Client: The target is 50S ribosomal protein L17 from Katanobacteria.

Target sequence: MRHRVKKTHLNRDYDHRRALRRNLVRSFVVNGFIKTTKPKAVFLRSKVERLVKWAKNGNLSSRRKLLAEIPSAGIVAKFISDAKVFKDRKGGYTTLVNLGKRVGDKADMVKMKWSDSVKDKKVEKQTKEK

Starting binder: DLEEFIKELKEQVEMFIEMLRYLAKERRNGGSSDDKFRKNLRLILKVFVEDIEELIEKAKKEQ

Folding the sequences together gives this model.
Amino acid sequence: MRHRVKKTHLNRDYDHRRALRRNLVRSFVVNGFIKTTKPKAVFLRSKVERLVKWAKNGNLSSRRKLLAEIPSAGIVAKFISDAKVFKDRKGGYTTLVNLGKRVGDKADMVKMKWSDSVKDKKVEKQTKEK
Amino acid sequence: DLEEFIKELKEQVEMFIEMLRYLAKERRNGGSSDDKFRKNLRLILKVFVEDIEELIEKAKKEQ
Repeated sequence: MRHRVKKTHLNRDYDHRRALRRNLVRSFVVNGFIKTTKPKAVFLRSKVERLVKWAKNGNLSSRRKLLAEIPSAGIVAKFISDAKVFKDRKGGYTTLVNLGKRVGDKADMVKMKWSDSVKDKKVEKQTKEK
Repeated sequence: DLEEFIKELKEQVEMFIEMLRYLAKERRNGGSSDDKFRKNLRLILKVFVEDIEELIEKAKKEQ
């Protein structure tokens, strides 16, 4: 009698984690930073650095992988443009800044942001585009 | 190599068209204002031009 329900939980957990992951990536690309728990930030950093490598690569297969992760043409275009600043860099595209513990659950919180050189260039470019 | 250049150029055009299809789908679904649509279209065009410039520079260096 205790054998059911697990399949339904696995499907919901998978979809929920995938949606959460895509929302974190979307927020990071749009805002240039994200505040989250340290474990989520470490995972997100690994994901973002892979996405940067795909964005720097000009072939169709890599760009289709970006669209699969971020199904929004505008956000993907912004990400590709942002990533071109790192054309000559092989890693270290993001920085984690400690924010202390969150009230309530005492989780270690961090801010993940683009490394400084990208942030400065993108602010300048956005101002020109307006 | 001319054949490789043409292949890479075709892939860049294919990617550009694919991004335009996504943009059109977003606008049709009510997800973008006129300003957002124009900004995103401008970004997509900018990425395409930059990718073509990189392809040309690659071909020059292989000379």

Consultant: All structures and binding outcomes here are computed predictions, and none has been measured.

Client: What happens if the binder's tyrosine 22 goes to phenylalanine and aspartate 51 to leucine?

Consultant: Computed binding goes down, so neither mutation is kept. Phe22 lies against the target's Leu67 and Ala73, as tyrosine does. Uncharged Leu51, however, gives up the aspartate's salt bridges to target Arg63 and Lys84, which is the likelier cause.

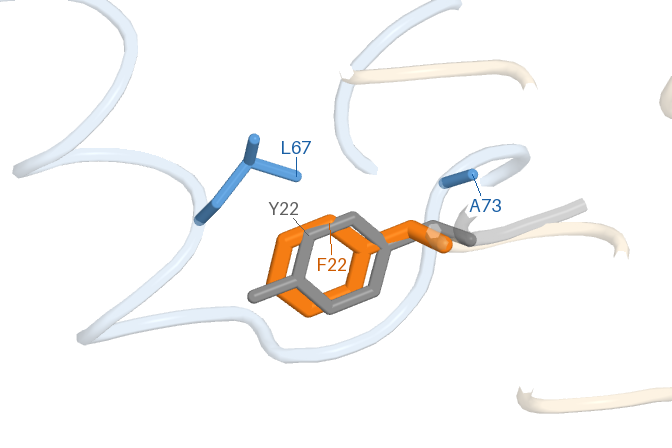
Tyrosine 22 to phenylalanine near target Leu67 and Ala73, with the old side chain gray, the new one orange and target residues blue. The close-ups each come from a single predicted structure, whose polar contacts are dashed; the text goes by what most predictions agree on, which may be fewer bonds.

Client: What about glutamate 18 to isoleucine with asparagine 40 to serine?

Consultant: The predicted effect is positive, and this becomes the working design. Ile18 only grazes target Leu60, Arg64 and Leu67, while the binder's Glu14 takes over the salt bridge to Arg64. Ser40 loosens the contact with target Gly74. A nonpolar residue may suit those leucines, but the contacts don't clearly explain the gain.

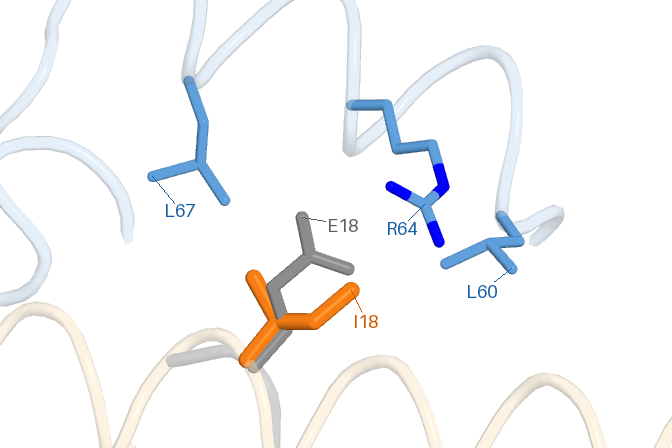
Glutamate 18 to isoleucine, beside target Leu60, Arg64 and Leu67.

Client: And glutamate 14 to leucine with valine 47 to alanine?

Consultant: Computed binding holds about level, so the working design stays. Leu14 loses the salt bridge to target Arg64, and Ala47 rests against target Ala77 instead of Ile80. New contacts elsewhere, such as the binder's Ile44 with Ala77, may compensate.

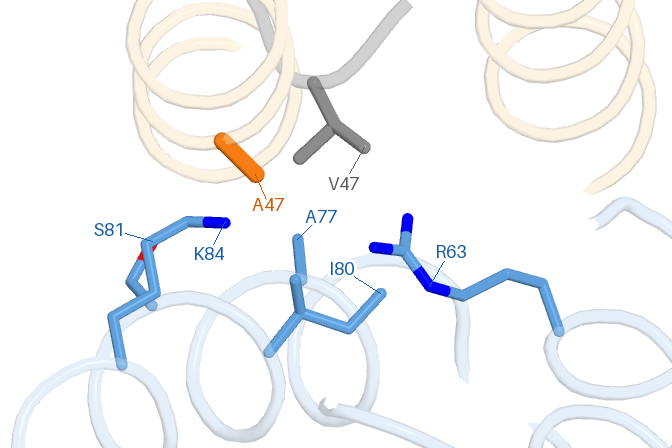
Valine 47 to alanine, among target Arg63, Ala77, Ile80, Ser81 and Lys84.

Client: How does glutamate 26 to proline fare with valine 47 to isoleucine?

Consultant: Its predicted effect is negative, and the mutant is dropped. Ile47 reaches target Ala77 as well as Ile80. But Pro26 loses the glutamate's hydrogen bonds to target Ser72 and the Ala73 backbone, and proline may also distort the binder's first helix.

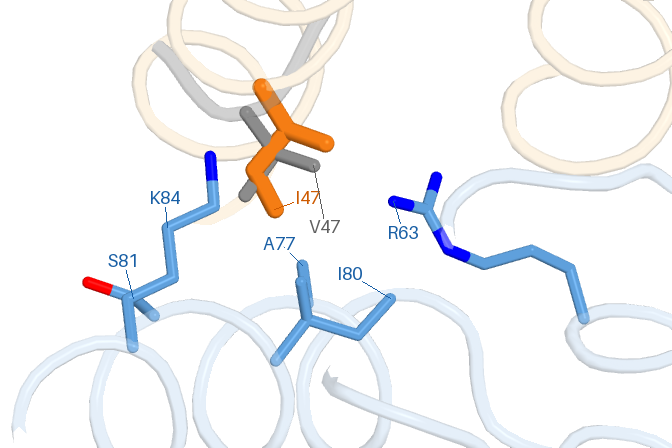
Valine 47 to isoleucine, among target Arg63, Ala77, Ile80, Ser81 and Lys84.

Client: Suppose methionine 15 goes to glutamine and tyrosine 22 to glutamate?

Consultant: Computed binding goes down, and the working design stands. Gln15 adds hydrogen bonds to target Arg63 and the Gly58 backbone, but sets a polar group against Leu60, possibly at a cost. Glu22 keeps target Leu67 while losing Pro71 and Ala73.

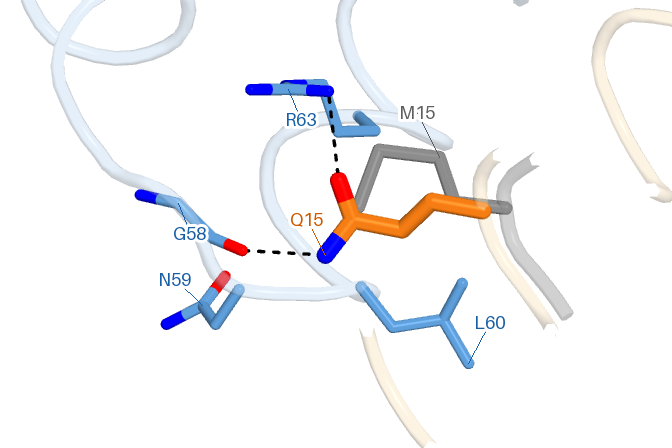
Methionine 15 to glutamine, near target Gly58, Asn59, Leu60 and Arg63.

Client: What comes of glutamate 14 to glutamine and serine 40 to histidine?

Consultant: The predicted effect is roughly neutral, and neither is adopted. Gln14 still meets target Leu60 without the salt bridge to Arg64, and His40 sits more snugly against target Gly74. That salt bridge again looks dispensable.

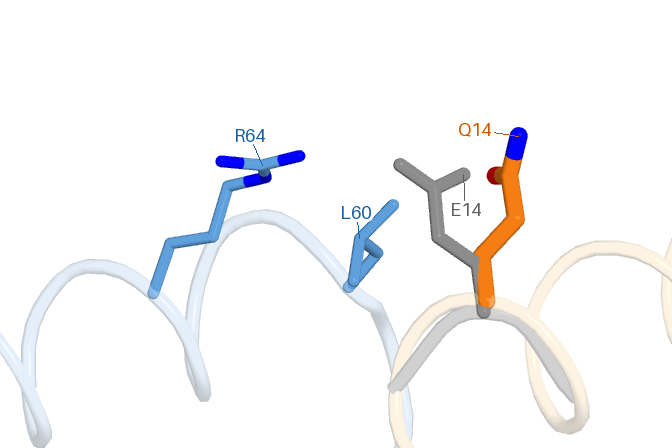
Glutamate 14 to glutamine, beside target Leu60 and Arg64.

Client: And isoleucine 18 to phenylalanine with tyrosine 22 to glutamate?

Consultant: Computed binding goes up, making this the working design. Where isoleucine only brushes the surface, Phe18 nestles among target Leu60, Arg63, Arg64 and Leu67. Leucines and the long stems of arginines offer good nonpolar footing for a ring. Glu22 retains only Leu67 and also appears in an earlier mutant that falls back, so the ring is the likelier contributor.

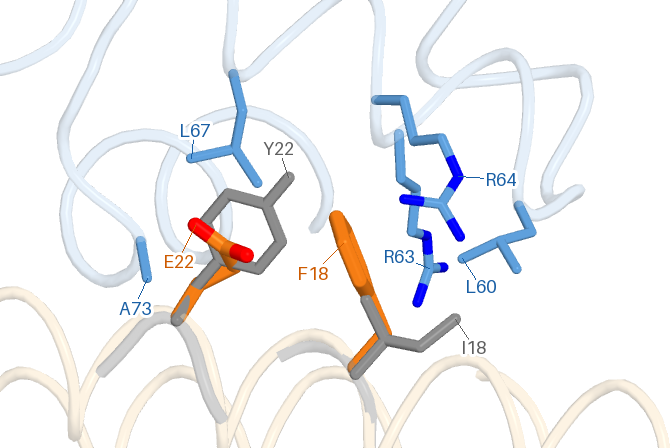
Isoleucine 18 to phenylalanine and tyrosine 22 to glutamate, with the old binder overlaid on the new pose, near target Leu60, Arg63, Arg64, Leu67 and Ala73.

Client: What about phenylalanine 18 to glutamate with aspartate 51 to lysine?

Consultant: The predicted effect is negative, so both are discarded. Glu18 pairs with target Arg64 but leaves Leu60 and Leu67. Lys51 loses the salt bridges to target Arg63 and Lys84, whose positive charge it now shares. Either change could be responsible.

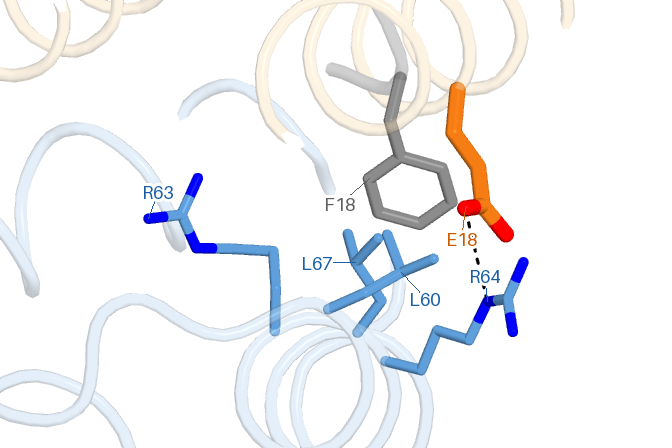
Phenylalanine 18 to glutamate, facing target Leu60, Arg63, Arg64 and Leu67.

Client: How about phenylalanine 18 to histidine and methionine 19 to glutamine?

Consultant: Computed binding goes down sharply, and the working design is retained. His18 keeps target Arg64 and Leu67 but loses Leu60 and Arg63. Met19 fits against target Ala73, Val76 and Ala77, whereas Gln19 just skims Ala73 and Ile80. These nonpolar surfaces probably suit polar replacements poorly.

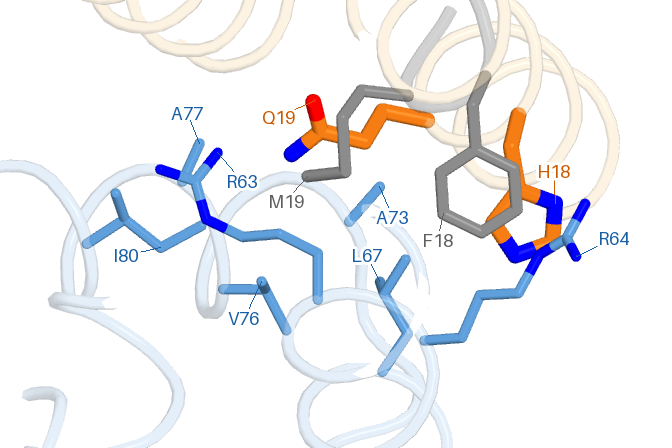
Phenylalanine 18 to histidine and methionine 19 to glutamine, near target Arg63, Arg64, Leu67, Ala73, Val76, Ala77 and Ile80.

Client: What does methionine 15 to leucine do alongside leucine 43 to histidine?

Consultant: The predicted effect is positive, and both join the working design. Leu15 keeps target Asn59, Leu60 and Arg63, letting go of Gly58. His43 adds target Ala77 to the existing Lys78 contact, and the binder's Ile44 also reaches Ala77. That closer fit may help, as may leucine's lower flexibility.

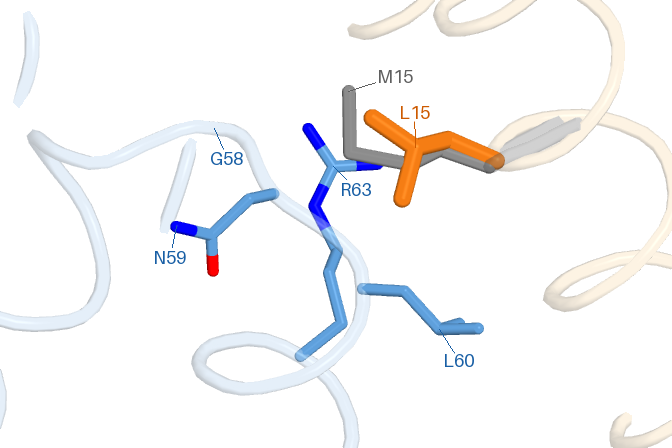
Methionine 15 to leucine, near target Gly58, Asn59, Leu60 and Arg63.

Client: And phenylalanine 18 to valine with lysine 46 to isoleucine?

Consultant: There is a large drop in computed binding, so neither stays. Val18 loses target Leu60 and scarcely reaches Arg64 and Leu67, suggesting that size matters along with nonpolar character. Ile46 gives up only a faint contact with target Ser81.

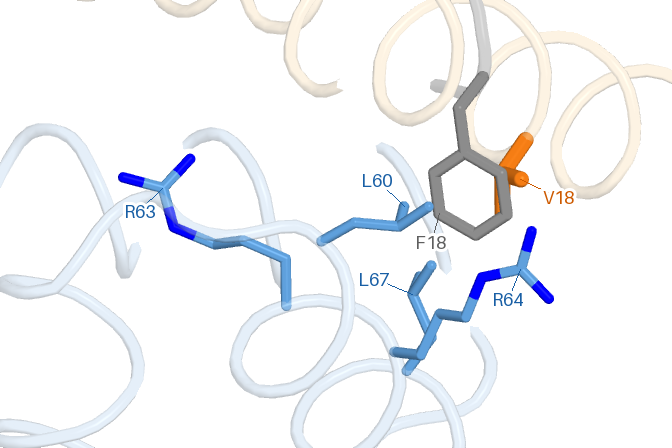
Phenylalanine 18 to valine, facing target Leu60, Arg63, Arg64 and Leu67.

Client: What if phenylalanine 18 goes to glutamate and isoleucine 44 to valine?

Consultant: The predicted effect is strongly negative, and the mutant is set aside. Val44 preserves the contacts with target Ala73 and Ala77. Glu18 forms a salt bridge to target Arg64, which apparently cannot replace the ring's cover of Leu60 and Leu67.

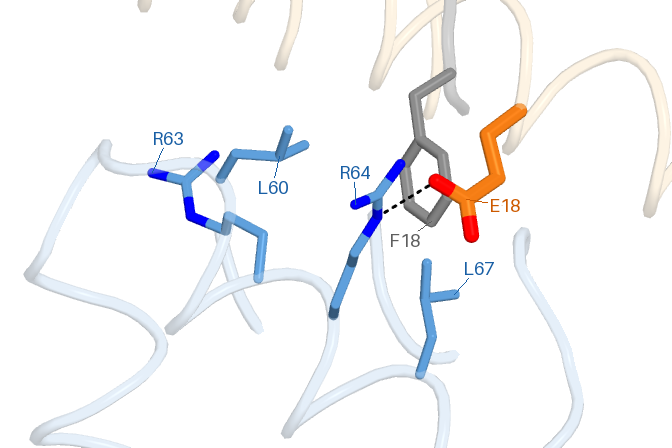
Phenylalanine 18 to glutamate, with target Leu60, Arg63, Arg64 and Leu67.

Client: How does glutamate 26 to tyrosine do with isoleucine 44 to valine?

Consultant: Computed binding goes down steeply, and the working design stands. Tyr26 leans on target Pro71 and Ser72 but lacks the glutamate's hydrogen bond to the Ala73 backbone. Val44 keeps only target Ala77. Both mutations thus release Ala73, which may explain the fall.

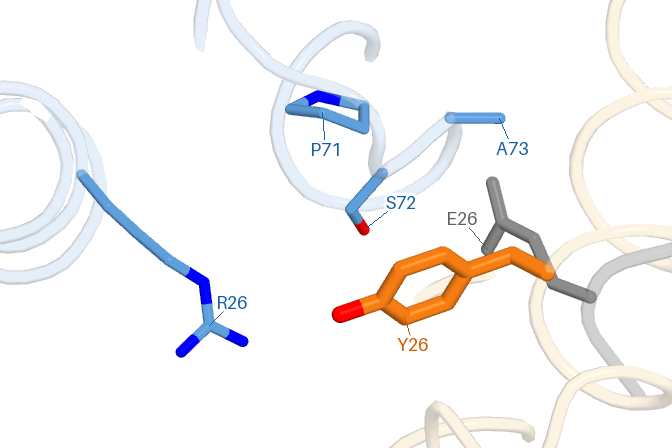
Glutamate 26 to tyrosine, near target Arg26, Pro71, Ser72 and Ala73.

Client: And phenylalanine 18 to histidine with glutamate 50 to aspartate?

Consultant: This has a large negative predicted effect and is not kept. Of the ring's contacts, His18 retains only a trace with target Leu67. The shorter Asp50 still meets target Lys84 but loses the hydrogen bond to Ser81. Both losses may contribute.

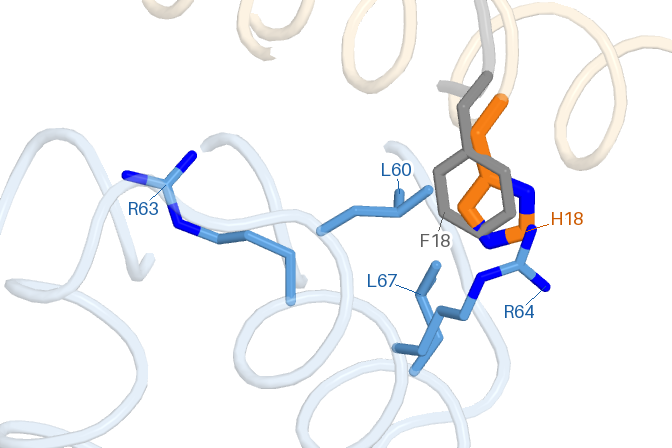
Phenylalanine 18 to histidine, facing target Leu60, Arg63, Arg64 and Leu67.

Client: What about leucine 15 to methionine with phenylalanine 18 to tyrosine?

Consultant: Computed binding goes down, so the working design stays. Tyr18 meets target Leu60, Arg64 and Leu67 just as phenylalanine does, and Met15 adds target Gly58 to leucine's contacts. The contacts don't account for this result.

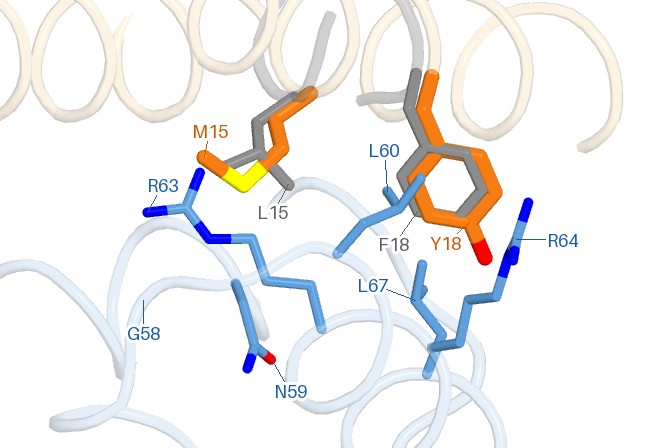
Leucine 15 to methionine and phenylalanine 18 to tyrosine, near target Gly58, Asn59, Leu60, Arg63, Arg64 and Leu67.

Client: And leucine 15 to methionine with lysine 46 to serine?

Consultant: The predicted effect is negative, and neither is carried forward. Met15 again adds target Gly58, while Ser46 loses only a glancing contact with target Ser81. The pattern suggests leucine suits position 15 better, though no mutant isolates it.

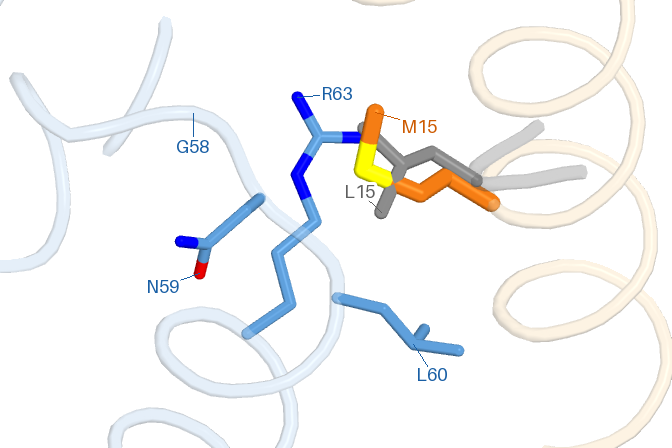
Leucine 15 to methionine, with target Gly58, Asn59, Leu60 and Arg63.

Client: Which design comes out best overall?

Consultant: The one carrying Leu15, Phe18, Glu22, Ser40 and His43. Its computed binding is far above the starting binder's, and its interface is predicted with confidence.

Its sequence is: DLEEFIKELKEQVELFIFMLRELAKERRNGGSSDDKFRKSLRHILKVFVEDIEELIEKAKKEQ

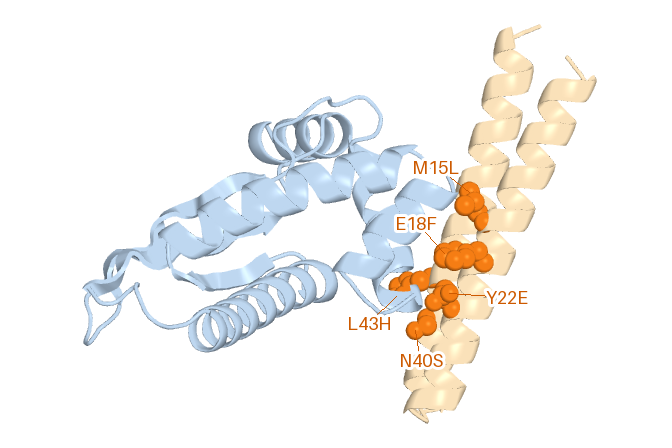
The final complex, with the target pale blue, the binder pale orange and side chains that differ from the start as orange spheres.

Client: What does this target want from a binder?

Consultant: The predictions favor a nonpolar center with acidic residues around it, though paired mutations leave individual credit uncertain. On the binder's first helix, they favor a large nonpolar ring, Phe18, over target Leu60, Arg64 and Leu67. Beside it, Leu15 covers target Leu60 and Arg63, and Met19 covers Ala73, Val76 and Ala77. On the second helix, His43, Ile44 and Val47 gather around target Ala77.

For polar contacts, they favor Glu26 hydrogen bonding to the target's Ala73 backbone, Glu50 reaching target Ser81, and Asp51 pairing with target Arg63 and Lys84. The binder's Glu54 also pairs with Lys84, but is never varied. Positions 14 and 40 appear tolerant.

The predictions argue against small, polar or charged residues at 18, glutamine at 15 or 19, shortening 44 or 50, proline or tyrosine at 26, and removing the negative charge at 51.